User: What chemical problem does this site on the DUF1311 domain-containing protein from Aristophania vespae pose?

Expert: It is a largely helical surface where lysines and arginines mingle with polar and aliphatic side chains, so a binder has to accommodate both charge and shape. All structures and binding changes discussed here come from computation, not measurement.

User: Here is the target: MSKLMKTMLGAIALTYCVSAHAKPFTNQDAVAEAKKYKFVCGEDDKLKCRADRKQFIKEYQNAYAGDFFAQKNVAKTIWKHRDGQDLNSQIGACAWETIVVRTDTIYKNGIEIYDQKDMCSHLSGDDKPPQSYAPADVVEKKIEEIKKNIQARTVHLVNVEEMDFDVKRDHEESHAGVGWSDKY

And the starting 63-residue minibinder: VTPAEEREAFEILEDIDAALIVLEDPRSNDEESRAKAAANLEDALRRLAEFIERYGPEPVLQQ

Modelled complex:
């Protein structure tokens, strides 16, 4: 009795200590991480690029809250506005899109796999110059870091209403069987 | 307006937006995160006021 209770209390205290030392991943942490991604904005689309930047910072919180569409949108936005010399943007886009591909959800439409191949092919190195590569284990480390931080969130929301700049197009393309010529 | 003034104005406005995104999100109930975002907002608003006094409002208005 006494020995078993001491063992159980010790285990509970150790669990509490570990939990108390495990730092939650907050909305502020997500926003701070989002701000580290450098956007290249051309003069011809400067206003749209800045609007994309503001929406990206907002959606980065939602991506860490587990919002599938936010995760798709942050990957695409990093990729779209990437500095070609910034491997962190390439790693980030590849990592977020890989999480999207691995998510079991009815909202996937198959385009996610093509986007992942595009974003990650610049990192895997079959045809790339050596300086363009990040090792596959670096990408997997980033994926595990993101997944750990998603689970460490103090708030978990599923919210499909917060991002709209690429979500509607992806949804329409998954249901379209015809040409795109009247879209753009 | 110079490119350096434009970049600084953008960064200040981005810092304001980032703090407000945290503070206005009902999902941000964590007191530590909210306190940090509030401090960041106060700092960014002070930098905005100082920027406008130094360079005028035009670089901010052009964002």
């Amino acid at each position: 009795m006494s020995k078993l209770m001491k063992t159980m209390l010790g285990a509970i205290a150790l669990t509490y200590c570990v939990s108390a030392h495990a730092k939650p991943f907050t909305n502020q942490d997500a926003v701070a991480e989002a701000k580290k991604y450098k956007f290249v904005c051309g003069e011809d689309d400067k206003l749209k690029c800045r609007a994309d930047r503001k929406q990206f910072i907002k959606e980065y919180q939602n991506a860490y809250a587990g919002d599938f569409f936010a995760q798709k949108n942050v990957a695409k936005t990093i990729w779209k506005h990437r500095d070609g010399q910034d491997l962190n943007s390439q790693i980030g886009a590849c990592a977020w899109e890989t999480i999207v591909v691995r998510t079991d959800t009815i909202y996937k439409n198959g385009i996610e796999i093509y986007d992942q191949k595009d974003m990650c092919s610049h990192l895997s190195g079959d045809d790339k110059p050596p300086q363009s590569y990040a090792p596959a284990d670096v990408v997997e480390k980033k994926i595990e870091e993101i997944k750990k931080n998603i689970q460490a969130r103090t708030v978990h929301l599923v919210n499909v209403e917060e991002m709209d700049f690429d979500v509607k197009r992806d949804h329409e393309e998954s249901h379209a069987g015809v040409g795109w010529s009247d879209k753009y | 307006v110079t490119p350096a003034e434009e970049r600084e104005a953008f960064e200040i406005l981005e810092d304001i937006d980032a703090a407000l995104i945290v503070l206005e999100d009902p999902r941000s109930n964590d007191e530590e995160s909210r306190a940090k975002a509030a401090a960041n907002l106060e700092d960014a608003l002070r930098r905005l006021a100082e920027f406008i006094e130094r360079y005028g409002p035009e670089p901010v208005l052009q964002q």

Taking each mutation as a change to the binder, what does Ala18Leu do?

Expert: It ranks worse than the starting baseline. Ala18, in helix 1, only grazes target Val31, Lys35 and Ile57. The mutant has no reliable pose, so crowding is only a possible cause.

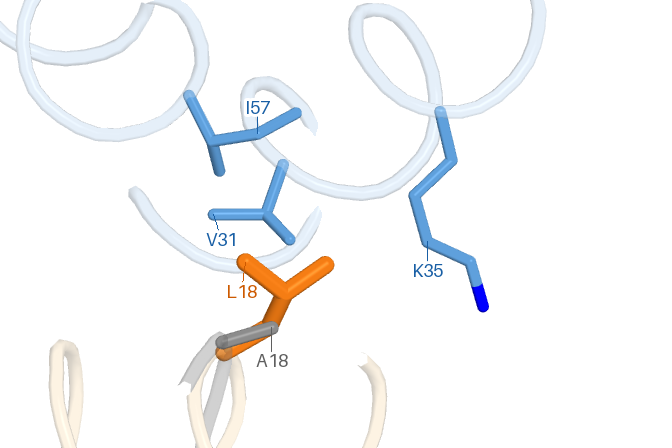
Ala18Leu near target Val31, Lys35 and Ile57, with the old side chain gray, the new orange and target residues blue. Each close-up shows one of several predicted models, with close polar atoms joined by dashes; the discussion ignores those that don't recur across predictions.

User: And Asp17Glu?

Expert: Predicted affinity is lower. Asp17, in helix 1, forms a salt bridge with target Lys54. Glutamate keeps the charge, so its extra length may be responsible, though its placement is uncertain.

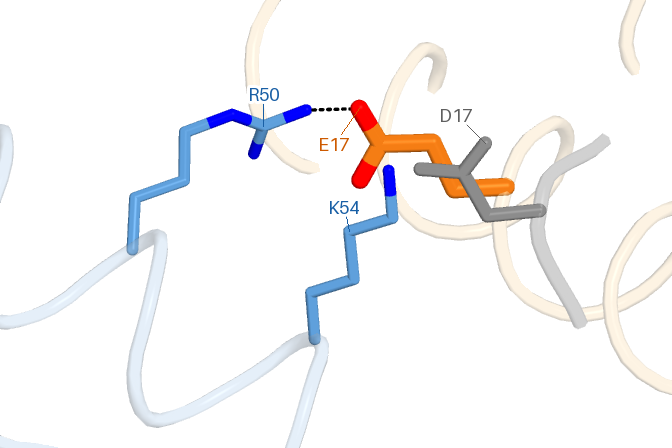
Asp17Glu beside target Arg50 and Lys54.

User: What about Ser28Asn, in the loop between the helices?

Expert: It ranks about level with the baseline, which stays. Ser28 hydrogen-bonds to target Asn27; the mutant's pose is too uncertain to say whether asparagine does likewise.

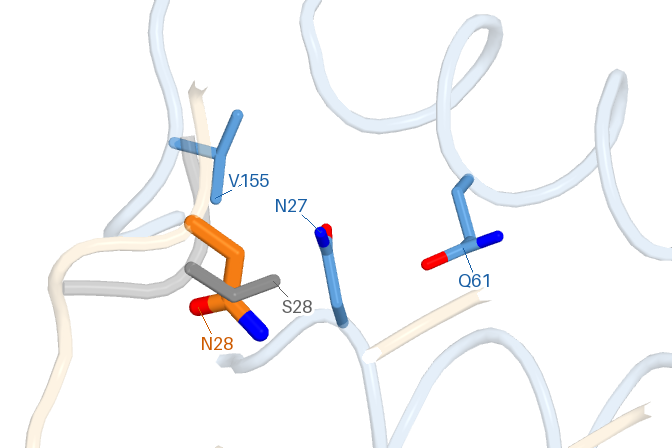
Ser28Asn with target Asn27, Gln61 and Val155.

User: Lys36Arg, in helix 2?

Expert: It is predicted to be harmless, but no improvement, and is not kept. Both side chains rest against target Gln28. Arginine adds a salt bridge to target Asp29, and binder Ser33 gains a hydrogen bond to the Gln28 backbone, without evident benefit.

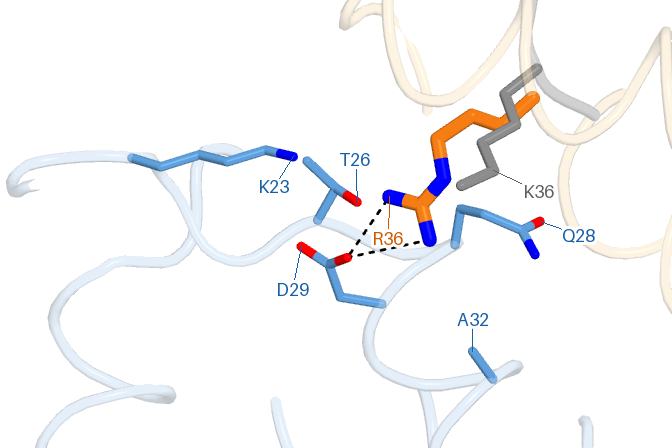
Lys36Arg near target Gln28 and Asp29.

User: How does Asp30Asn fare?

Expert: It ranks better and becomes the baseline. In the loop, Asp30 hardly reaches target Thr26 and Thr154, whereas Asn30 packs against Thr26. A neutral amide may settle there more easily than a carboxylate. Binder Ser33 also gains its bond to the target Gln28 backbone, though that brought no gain with Lys36Arg.

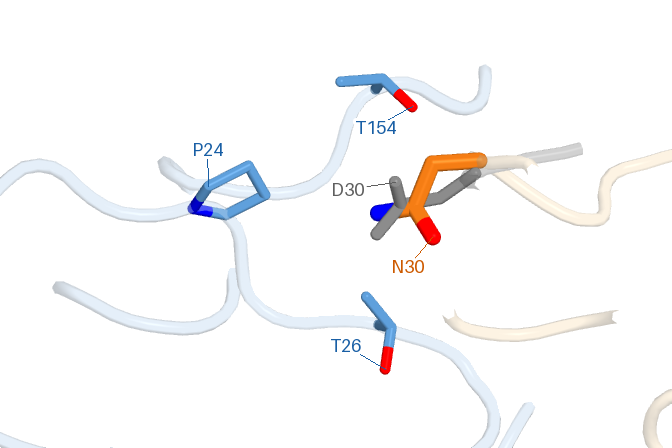
Asp30Asn beside target Thr26 and Thr154.

User: Next, Glu6Val?

Expert: Predicted affinity is far lower. In this baseline, Glu6 of helix 1 forms salt bridges with target Lys46 and Arg50. Valine cannot, which probably explains the loss, although the mutant has no dependable pose.

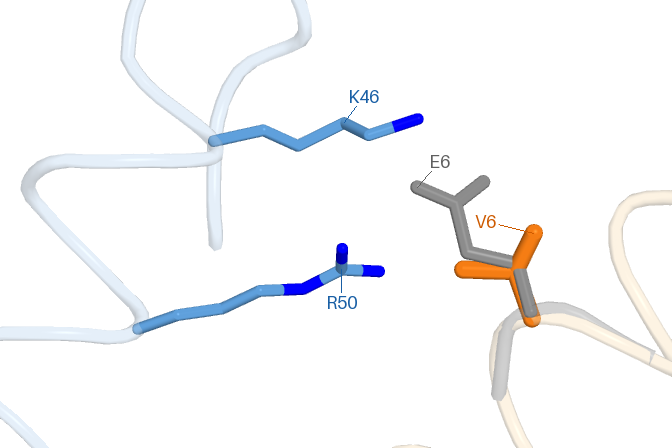
Glu6Val, overlaid on the baseline pose, with target Lys46 and Arg50.

User: And Glu14Lys?

Expert: This mutant ranks far worse. Glu14, in helix 1, pairs with target Arg53 and lies against Ile57. No trustworthy pose emerges for lysine, but reversing the charge likely turns attraction into repulsion.

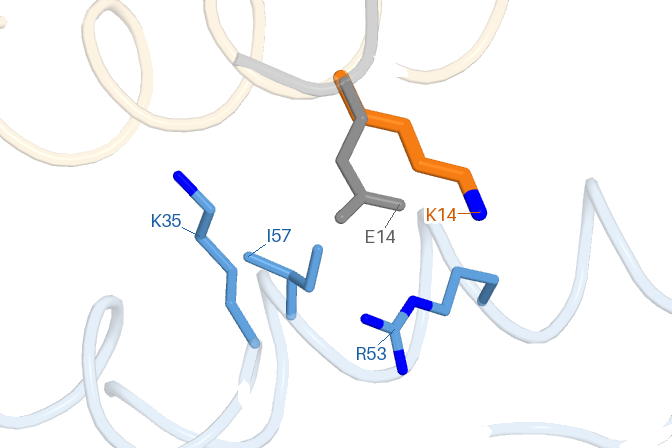
Glu14Lys, overlaid on the baseline pose, with target Lys35, Arg53 and Ile57.

User: What does Ser28Asp do?

Expert: It scores far above the baseline and replaces it. Ser28 by now only brushes target Asn27 and Val155, while Asp28 packs against both. Similarly sized asparagine made no difference on the earlier baseline, so the negative charge may matter, although no salt bridge appears.

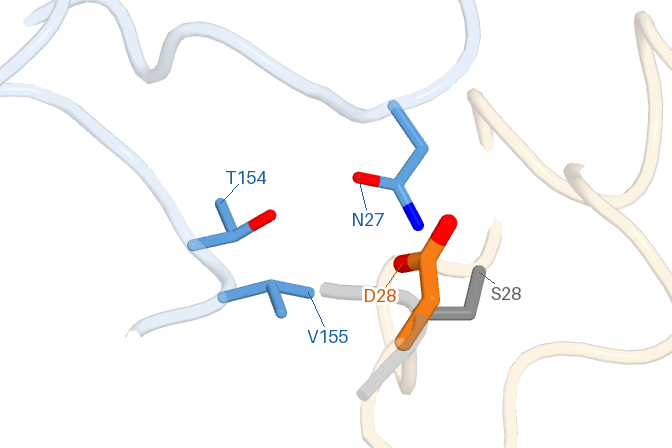
Ser28Asp among target Asn27, Thr154 and Val155.

User: Asp25Leu, in the same loop?

Expert: It is predicted to be very harmful. Asp25 hydrogen-bonds to target Asn27; leucine instead leans on target Gln61, and binder Ser33 loses its bond to the target backbone. Hydrophobic contact seems a poor substitute for these polar links.

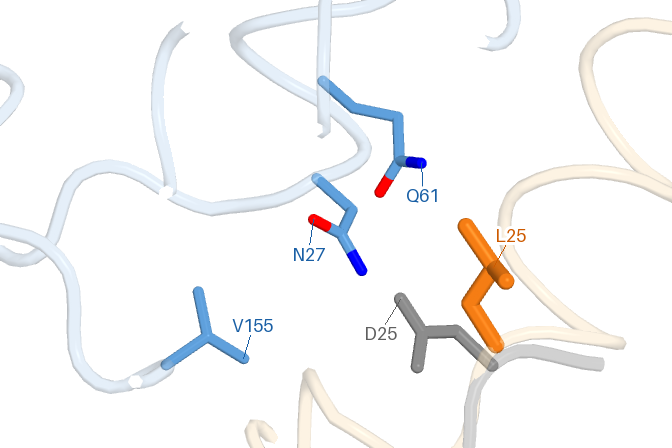
Asp25Leu near target Asn27 and Gln61.

User: What about Gln63Ile, at the C-terminus?

Expert: Predicted affinity is higher, and the mutation joins the baseline. Gln63 hydrogen-bonds to target Arg50, while Ile63 merely skims Lys46, Leu47 and Arg50. Binder Leu13 now packs against Arg50, binder Asp17 forms a salt bridge with it, and binder Ala18 meets target Ile57. The benefit may come from freeing Arg50 to engage helix 1.

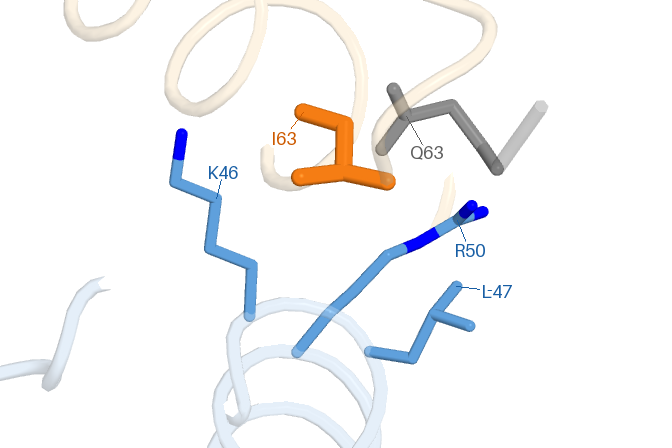
Gln63Ile near target Lys46, Leu47 and Arg50.

User: And Ser33Tyr, in helix 2?

Expert: It scores below the baseline. Ser33 touches target Thr26 and bonds to the Gln28 backbone. Tyrosine reaches Thr26 and Thr154 but gives up that bond, and binder Ala18, Asp28 and Asn30 lose contacts. The ring may push the neighboring interface apart.

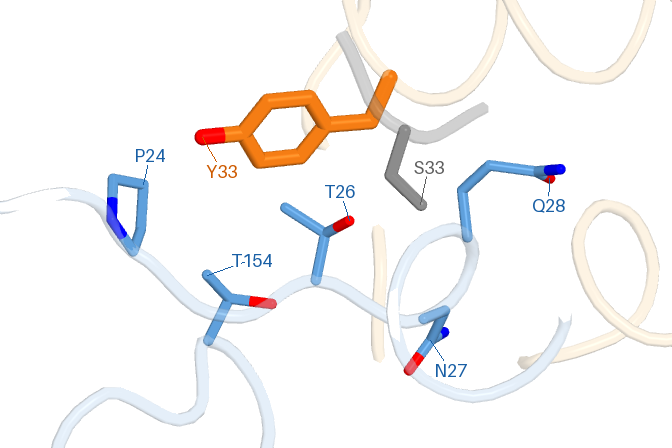
Ser33Tyr beside target Thr26, Gln28 and Thr154.

User: How does Asn40Glu compare?

Expert: It ranks worse. Asn40, in helix 2, scarcely meets target Gln28. Glutamate hydrogen-bonds to it, and binder Asp28 gains a bond to target Asn27, so the contacts leave the decline unexplained.

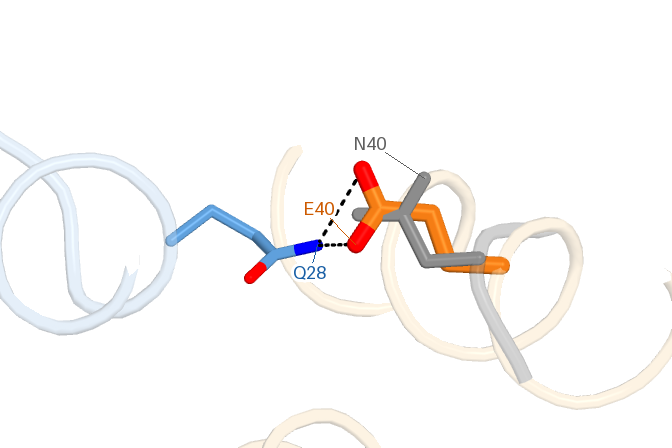
Asn40Glu with target Gln28.

User: Ala18Ser?

Expert: Predicted affinity is essentially unchanged, and alanine stays. Ala18 packs against target Ile57, whereas serine touches and hydrogen-bonds to target Lys35, apparently an even trade.

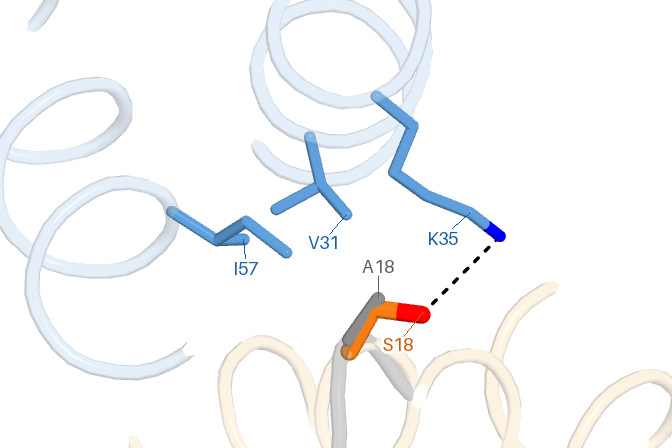
Ala18Ser among target Val31, Lys35 and Ile57.

User: What does Ala18Leu do on the present baseline?

Expert: It scores far below it. Leucine extends alanine's contact with target Ile57 to Val31 and Lys35, but binder Glu14 loses Ile57 and binder Asn30 loses target Thr154. The larger side chain probably acts as a wedge.

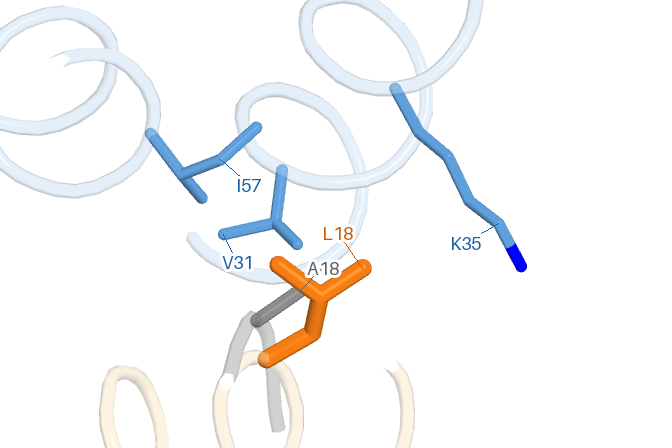
Ala18Leu with target Val31, Lys35 and Ile57.

User: And Asp17Gln?

Expert: The mutation is predicted to be harmful. Glutamine still lies against target Lys54 and bonds to its backbone, but forfeits aspartate's salt bridge with target Arg50, which pairs with binder Glu6 instead. Packing by binder Leu13, Ala18 and Ile21 is also lost or shifted. Since glutamate also ranked worse, short length may matter alongside charge.

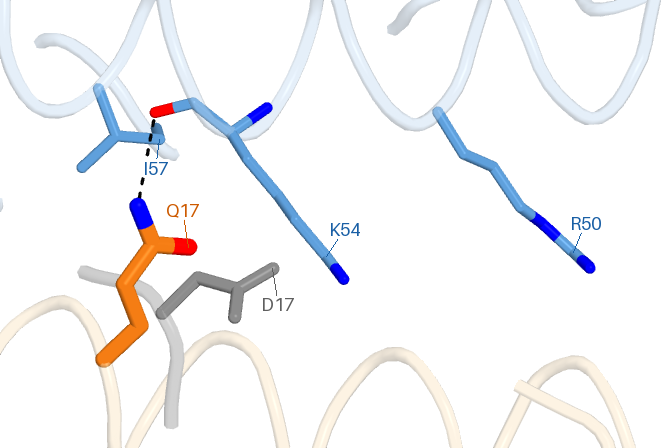
Asp17Gln near target Arg50, Lys54 and Ile57.

User: What about Ile21Val, in helix 1?

Expert: Predicted affinity drops sharply. Ile21 nestles against target Lys54, Ile57 and Lys58. Valine touches Lys58 and Gln61 instead, and binder Ala18 loses Ile57. Isoleucine's extra carbon seems needed to fill the space between Ile57 and the lysines' hydrocarbon stems.

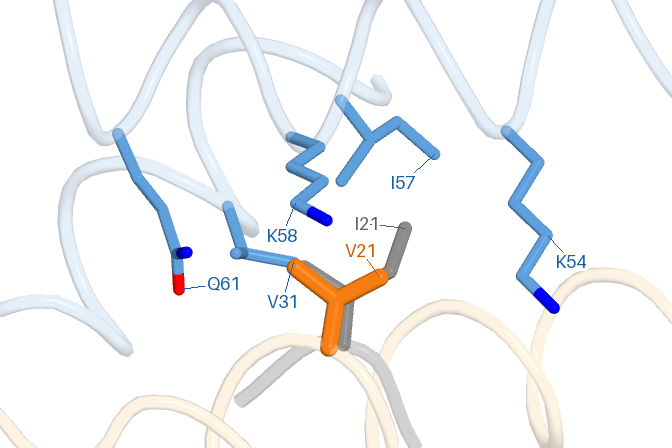
Ile21Val among target Lys54, Ile57, Lys58 and Gln61.

User: Ala18His?

Expert: It ranks far worse. Histidine keeps alanine's contact with target Ile57 and adds Lys35, but binder Glu14 comes away from Ile57. With serine tolerated and leucine disfavored, size looks more important here than polarity.

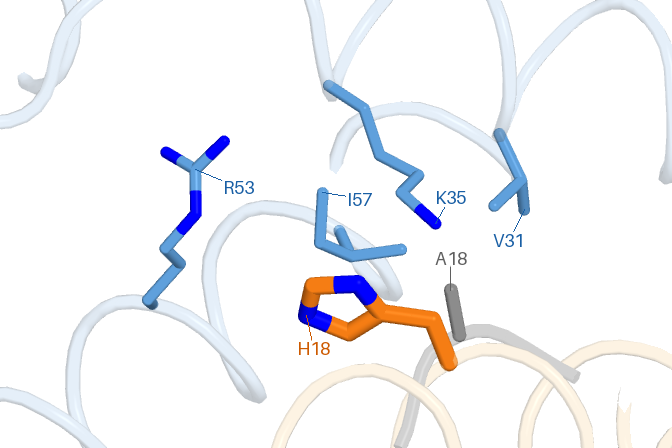
Ala18His beside target Lys35 and Ile57.

User: And Ser33Val?

Expert: This mutant scores far below the baseline. Valine retains serine's contact with target Thr26 but has no hydroxyl for the Gln28 backbone. Binder Val22 gains contact with target Gln28, while binder Ala18 and Asn30 lose packing. As with tyrosine, added bulk and the missing bond are plausible causes.

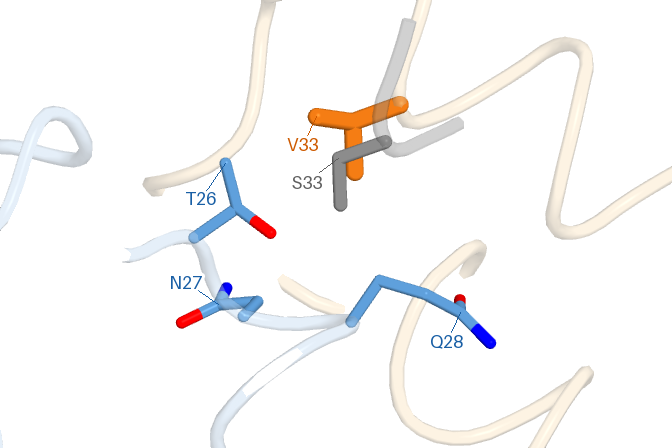
Ser33Val near target Thr26, Asn27 and Gln28.

User: Which design is best overall?

Expert: The one combining Ser28Asp, Asp30Asn and Gln63Ile. It ranks far better than the start, with a confidently predicted interface.

Its sequence is: VTPAEEREAFEILEDIDAALIVLEDPRDNNEESRAKAAANLEDALRRLAEFIERYGPEPVLQI

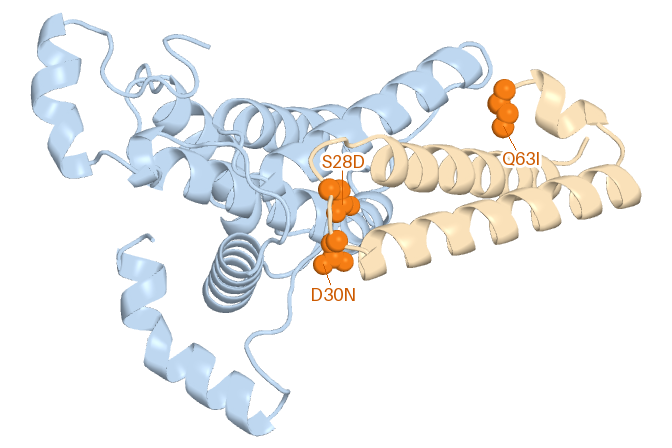
The final complex, with the target pale blue, the binder pale orange and side chains differing from the start as orange spheres.

User: So what does this target want from a binder?

Expert: The predictions favor acidic residues along helix 1: Glu6 facing target Lys46, Glu14 facing Arg53 and the short Asp17 facing Arg50. Binder Ile21 should fill the patch around target Ile57, with only a small alanine or serine at binder position 18. Binder Phe10, Leu13, Asp15 and Val22 also make contacts, but their importance is untested.

In and beside the loop, the predictions favor compact polar residues: Asp25 and Asp28 by target Asn27, neutral Asn30 near Thr26 and Thr154, and Ser33 bonded to the Gln28 backbone. At binder position 63, isoleucine is preferred to glutamine, perhaps because it leaves target Arg50 available.

They argue against removing or reversing the tested acidic charges, lengthening binder residue 17, shortening 21, enlarging 33, putting leucine at 25 or placing bulk at 18. An added hydrogen bond or salt bridge, as at binder positions 36 and 40, does not by itself raise predicted affinity.